# Shaping a nanobody against a reductase C-terminal domain-containing protein

The target, a reductase C-terminal domain-containing protein from Actinomycetes (possibly one domain of it): MCWGVHSTDQYDLGMEYTGYAEPGGYDRVVFRGDVAGREFIAFWLAGGKVLAGMNVNVWDVTDPIRELVRSGRPVDAERLADPAVPLGEL

The starting nanobody: EVQLVESGGGLVQPGGSLRLSCAASGGGYAFSMTGWFRQAPGKEREFVAAIIPAVDLEAYADSVKGRFTISADNSKNTAYLQMNSLKPEDTAVYYCAKRYGDSSYDWGQGTLVTVSS

Predicted complex (target, then binder):
Amino acid sequence: MCWGVHSTDQYDLGMEYTGYAEPGGYDRVVFRGDVAGREFIAFWLAGGKVLAGMNVNVWDVTDPIRELVRSGRPVDAERLADPAVPLGEL
Amino acid sequence: EVQLVESGGGLVQPGGSLRLSCAASGGGYAFSMTGWFRQAPGKEREFVAAIIPAVDLEAYADSVKGRFTISADNSKNTAYLQMNSLKPEDTAVYYCAKRYGDSSYDWGQGTLVTVSS
Repeated sequence: MCWGVHSTDQYDLGMEYTGYAEPGGYDRVVFRGDVAGREFIAFWLAGGKVLAGMNVNVWDVTDPIRELVRSGRPVDAERLADPAVPLGEL
Repeated sequence: EVQLVESGGGLVQPGGSLRLSCAASGGGYAFSMTGWFRQAPGKEREFVAAIIPAVDLEAYADSVKGRFTISADNSKNTAYLQMNSLKPEDTAVYYCAKRYGDSSYDWGQGTLVTVSS
């Protein structure tokens, strides 16, 4: 079973990945959330557009990440990194 | 589909070191998570360490922090667990597991580590 499923007696480290970024096909990686606390989203960008996202111990965010990737619209990296800005307002 | 083969287990004295390998068959995937788990006789499988190379994330169980180091070599599609300052309590079968995106884990067959004087 997926070791990222929450459990009180396990080390709970889980991730999901949406989209795809080839090696060399992105120019920037943006982190949103608490990287040291292992509760964050990483985004791979090219030209200000989100190619892929990986959520680590952050759940129920795959739909807004998929929309960012599907839309292909440019996003402001500082807003993307800011957890106070809802993913749906990007 | 992806097969994982652990190696490097064996018998070692307390305070010794071992290095485990987890070789994945098939193509390399840049965005994967590899973990090591262990199971001692009569106990549940427990988390040991994990690595997500794409974001430079390493995580360790408290019982192994400072003694074990996980690493990965994407060119060889292989993850490693360097185990130093081994204790009898580290005796277990060690399993690696690998995950790609939202797919379920693939598991290796396990490699036995025995720490005994």

The target site combines nonpolar strand residues (Met15, Phe40, Trp44, Met54, Val56) with loops bearing Trp3, Tyr11, Leu13, Arg38 and the acidic Asp12 and Asp60. All structures here are modelled, so every effect on binding is a prediction.

Numbering is sequential along each chain, not by an antibody scheme. Every swap is made in the working design, the best nanobody so far.

## The CDR loops and the target's strands

Q: In CDR3, Gly101 grazes target Met15, Glu16 and Tyr17. What does Gly101Gln do?

A: The calculation disfavors it and finds no reliable binding pose. The position may lack room for a side chain, or need glycine's flexible backbone.

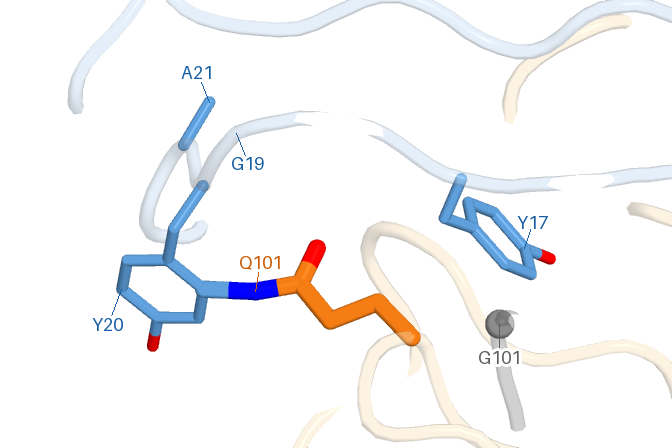
Gly101Gln near target Tyr17, Tyr20 and Ala21, with the old residue gray, the new one orange and the target's residues blue. Throughout, dashed lines are the polar contacts of just the one model drawn; the text counts only contacts that most of the models share.

Q: CDR2's Val55 rests against target Phe31, Phe40, Trp44 and Met54. How does Val55Ile + Gly101Asn fare?

A: It is disfavored, with no dependable pose. Losing the glycine again is a plausible cause, though the swaps cannot be separated.

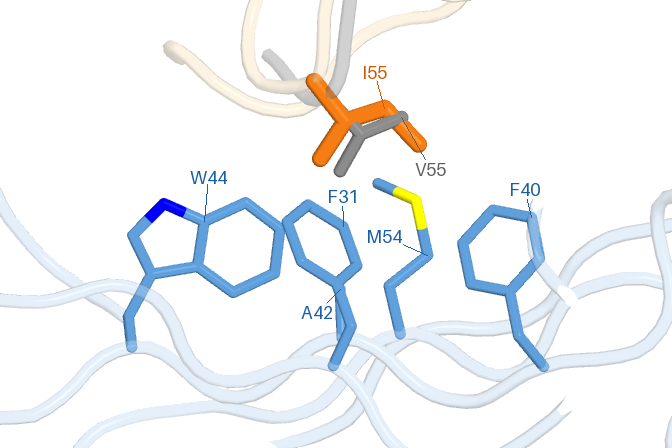
Val55Ile among target Phe31, Phe40, Trp44 and Met54.

Q: CDR1's Ser32 only brushes target Met15. What about Ser32Ile?

A: This mutant is strongly disfavored and cannot be placed with confidence. So slight a contact explains little; perhaps the branched side chain distorts the loop.

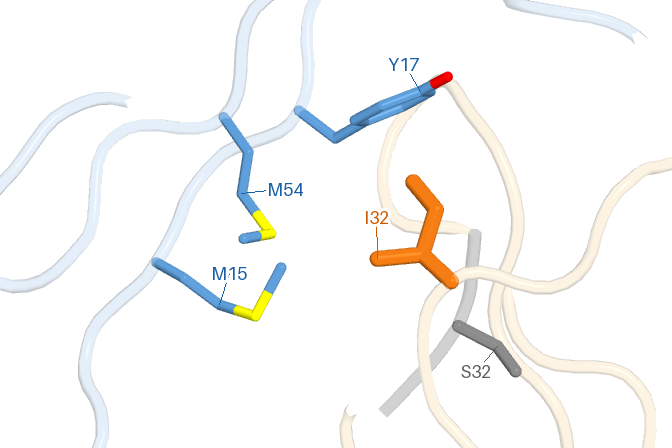
Ser32Ile beside target Met15, Tyr17 and Met54.

## Around target Leu13 and Arg38

Q: In CDR2, Ala50 lightly touches target Leu13, while Ala59 skims target Tyr11, Leu13 and Arg38. What follows from Ala50Phe + Ala59Asp?

A: The pair is disfavored, and no convincing complex emerges. The ring may be too bulky, or the charge poorly suited beside target Leu13.

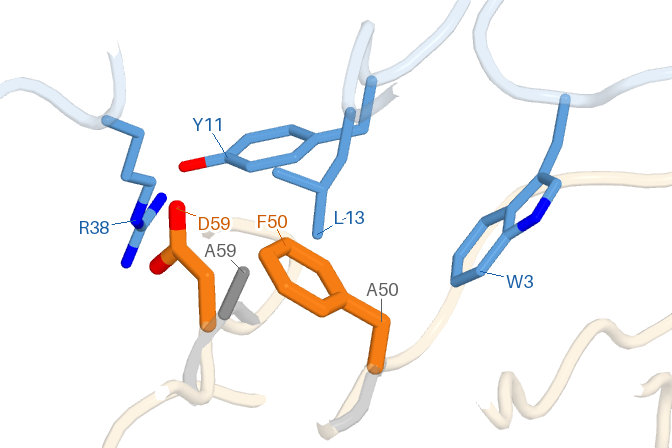
Ala50Phe + Ala59Asp laid onto the earlier pose, with target Trp3, Tyr11, Leu13 and Arg38.

Q: The binder's Leu57 lies against target Leu13, Arg38 and Phe40, and its Tyr105 against target Trp3. What of Leu57Ile + Gly101Phe + Tyr105Glu?

A: The calculation disfavors the mutant and leaves its pose uncertain. Any of the swaps could contribute, including another loss of Gly101.

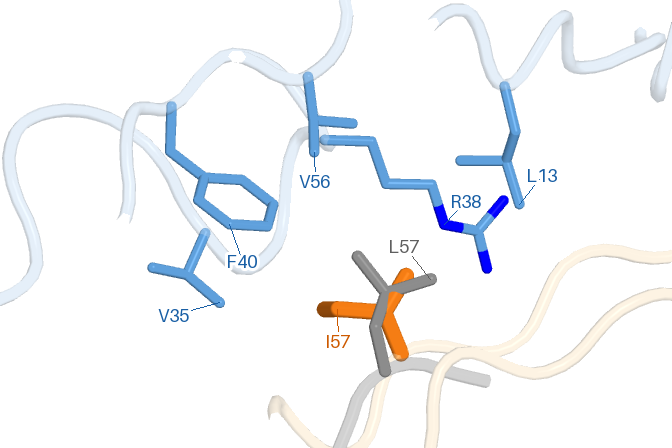
Leu57Ile near target Leu13, Val35, Arg38 and Phe40.

Q: The binder's Ala59 makes only glancing contacts, and its Asp102 no steady ones. Where does Ala59Val + Asp102Arg lead?

A: It is favored by the calculation and becomes the working design. Val59 packs against target Leu13 and Arg38. Arg102 meets target Glu16 and Trp59, and its backbone hydrogen-bonds to that of target Met15. The binder's Arg99 gains a hydrogen bond to target Leu13's backbone, while its Glu58 loses one to target Arg38. Fuller packing and backbone pairing may both help.

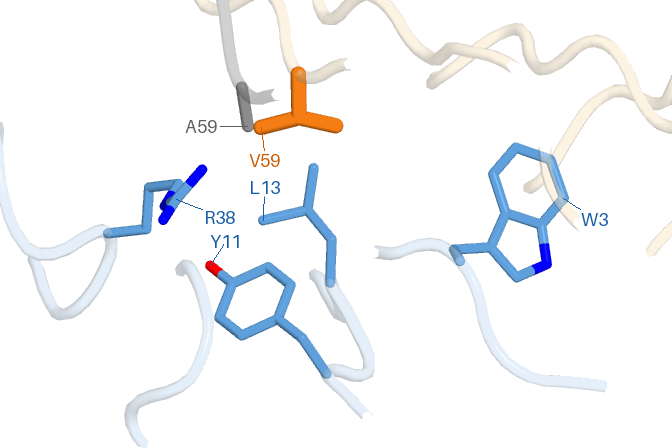
Ala59Val with target Trp3, Tyr11, Leu13 and Arg38.

## The aromatic patches at target Tyr17 and Trp3

Q: The binder's Phe31 contacts target Tyr17, Trp44 and Met54. How does Phe31Trp compare?

A: The calculation is about neutral, so phenylalanine stays. Tryptophan reaches target Tyr20 and Ala21 but gives up Met54, and the binder's Ala30 leaves target Tyr20. The gains and losses may cancel.

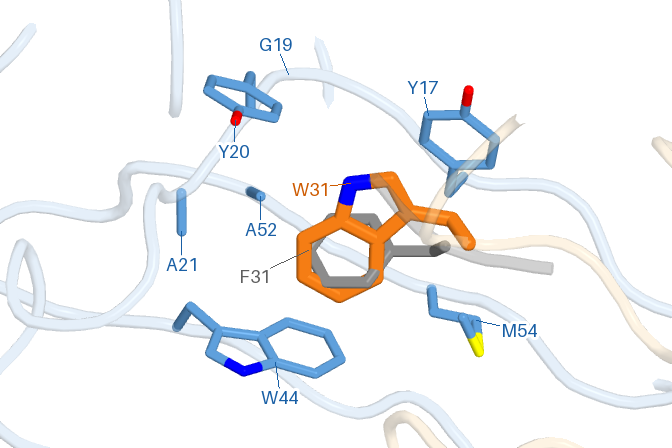
Phe31Trp among target Tyr17, Tyr20, Ala21, Trp44 and Met54.

Q: The binder's Ala97 and Tyr105 lean on target Trp3, and its Tyr100 grazes target Met15 and Tyr17. What happens with Ala97Gly + Tyr100Arg + Tyr105Lys?

A: The mutant is disfavored. The pose shifts: Lys105 still meets target Trp3, but Gly97 hardly does, and Arg100 has no steady partner. Thinner nonpolar packing may outweigh a new salt bridge from the binder's Arg102 to target Glu16.

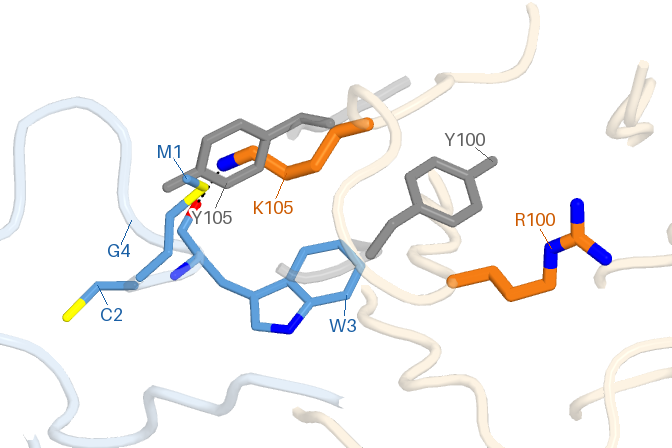
Tyr100Arg + Tyr105Lys, with target Met1, Cys2, Trp3 and Gly4.

## The hydrophobic surface from target Leu13 to Trp44

Q: The binder's Met33 touches target Trp3, Leu13 and Met15. Its Val55 still sits by target Phe40, Trp44 and Met54, and its Leu57 by target Leu13, Arg38 and Phe40. What does Met33Val + Val55Ile + Leu57Tyr do?

A: The calculation favors it, and all three swaps carry forward. Val33 keeps methionine's partners, while Ile55 loses target Met54. Tyr57 keeps leucine's partners and adds target Val35, hydrogen-bonding to its backbone. A ring tipped with a hydroxyl plausibly suits this spot, although no swap is isolated here.

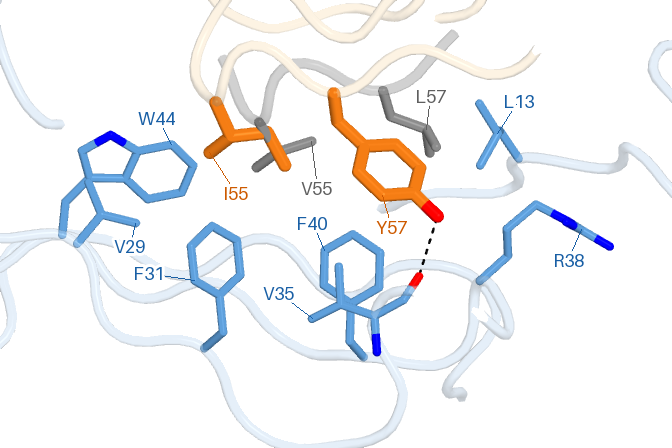
Val55Ile + Leu57Tyr against target Leu13, Val35, Arg38, Phe40 and Trp44.

Q: The binder's Ala50 scarcely reaches target Trp3 and Leu13. What about Ala50Asn?

A: It is favored and joins the working design. Asn50 packs against target Leu13. The binder's Ile52 gains target Met15 and Val56, and its Ile55 gains target Met54, though some contacts with target Trp3 and Trp44 go. A modestly larger side chain may settle CDR2 without crowding it.

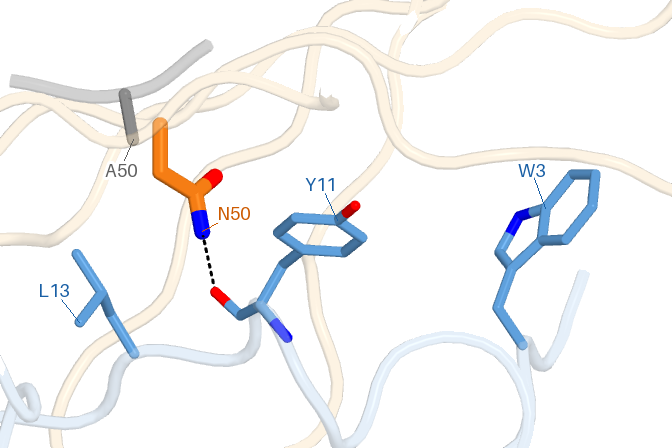
Ala50Asn beside target Trp3, Tyr11 and Leu13.

Q: The binder's Tyr29 has no stable contact, and its Ala54 brushes target Trp44 and Met54. How does Tyr29Phe + Ala54Ile fare?

A: It comes out about level and is not kept. Phe29 remains unengaged. Ile54 rests on target Trp44, perhaps offset as the binder's Ile52 and Ile55 lose target Met15 and Met54, respectively.

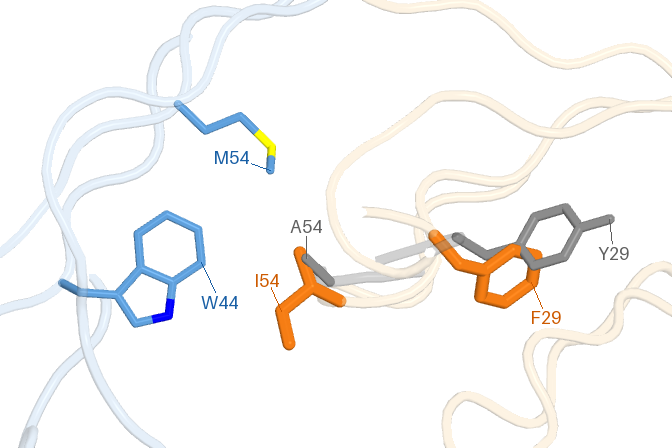
Tyr29Phe + Ala54Ile, with target Trp44 and Met54.

Q: The binder's Ile52 spans target Leu13, Met15, Met54 and Val56, and its Ile55 meets target Phe40, Trp44 and Met54. Its Gly101 now pairs backbone to backbone with target Met15. What comes of Ile52Ala + Ile55Val + Gly101Ser?

A: The calculation strongly disfavors it, giving no trustworthy pose. Smaller side chains probably hollow out the hydrophobic contact, and serine may disturb the pairing.

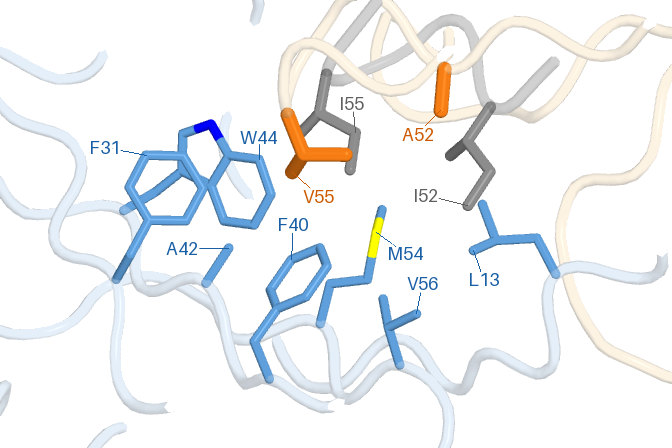
Ile52Ala + Ile55Val over target Leu13, Phe40, Trp44, Met54 and Val56.

Q: With Ile52 on that same patch, what does Ile52Leu do?

A: It is disfavored. Leucine retains target Leu13, Met15 and Val56 but loses Met54. Since the two residues are the same size, the branching pattern appears to matter.

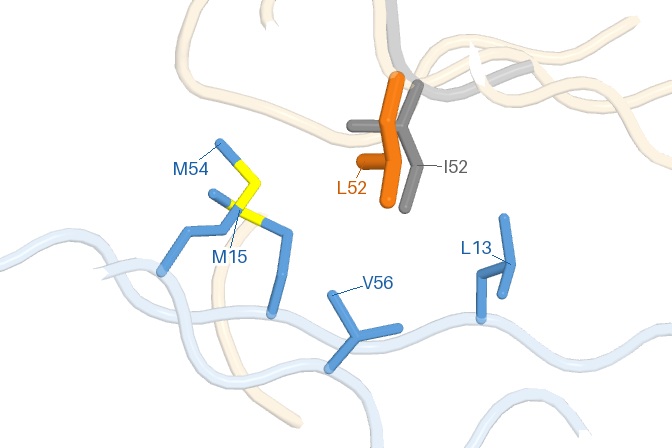
Ile52Leu among target Leu13, Met15, Met54 and Val56.

## CDR3 and the surroundings of target Met15 and Val35

Q: CDR3's Ser104 makes no lasting contact with the target. What about Ser104Pro?

A: The calculation shows no clear preference, and serine stays. Proline finds no partner either, so the position probably contributes little directly.

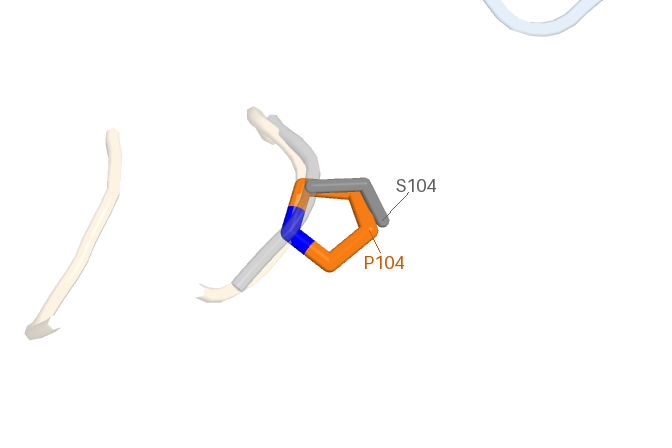
Ser104Pro, with no target residue near enough to draw.

Q: The binder's Val33 sits against target Leu13 and Met15. How does Val33Met, restoring the starting residue, fare?

A: It is strongly disfavored. Methionine holds only target Leu13, and the binder's Ile52 and Ile55 lose packing on target Met15, Val56 and Met54. In this remodelled interface, the longer chain may push CDR2 out of place.

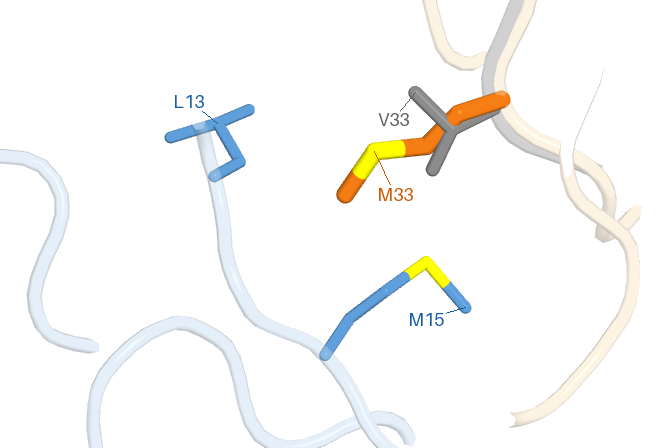
Val33Met by target Leu13 and Met15, with the old binder laid onto the new pose.

Q: The binder's Tyr57 and Gly101 hydrogen-bond to the backbones of target Val35 and Met15, respectively. What happens with Tyr57Phe + Gly101Ser?

A: The calculation disfavors it by a wide margin. Phe57 keeps the ring's packing but has no hydroxyl to bond with, and Ser101 merely grazes target Met15. Either lost hydrogen bond, or both, could be responsible.

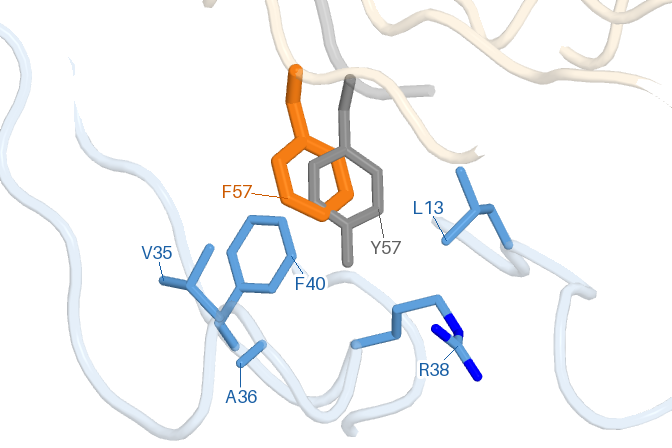
Tyr57Phe beside target Leu13, Val35, Arg38 and Phe40.

## The whole interface

The best design overall: EVQLVESGGGLVQPGGSLRLSCAASGGGYAFSVTGWFRQAPGKEREFVANIIPAIDYEVYADSVKGRFTISADNSKNTAYLQMNSLKPEDTAVYYCAKRYGRSSYDWGQGTLVTVSS

It carries Met33Val + Ala50Asn + Val55Ile + Leu57Tyr + Ala59Val + Asp102Arg. The calculation strongly favors it over the start and models its interface confidently.

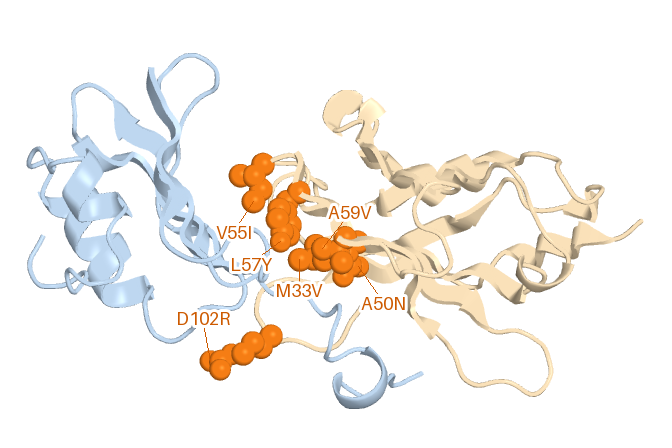
The final complex, with the target pale blue, the binder pale orange and side chains that differ from the start as orange spheres.

The predictions favor closely fitted side chains across the target's hydrophobic surface: a compact Val33 on target Leu13 and Met15, Ile52 reaching target Met54 and Val56, and Ile55 by target Phe40 and Trp44. Around target Leu13, they favor the modestly sized Asn50 and Val59, with Tyr57 bonding to target Val35's backbone. Single swaps support the choices at binder positions 33, 50 and 52; those at 55, 57, 59 and 102 are tested only in combination.

In CDR3, the favored arrangement pairs Gly101 with target Met15's backbone, while the binder's Arg99 and Arg102 form salt bridges to target Asp12 and Asp60, respectively.

The predictions argue against replacing Gly101, putting isoleucine at binder position 32 or leucine at 52, and restoring methionine at 33. Extra bulk at binder positions 31 and 54 brings no predicted gain, which suggests that fit matters more here than size.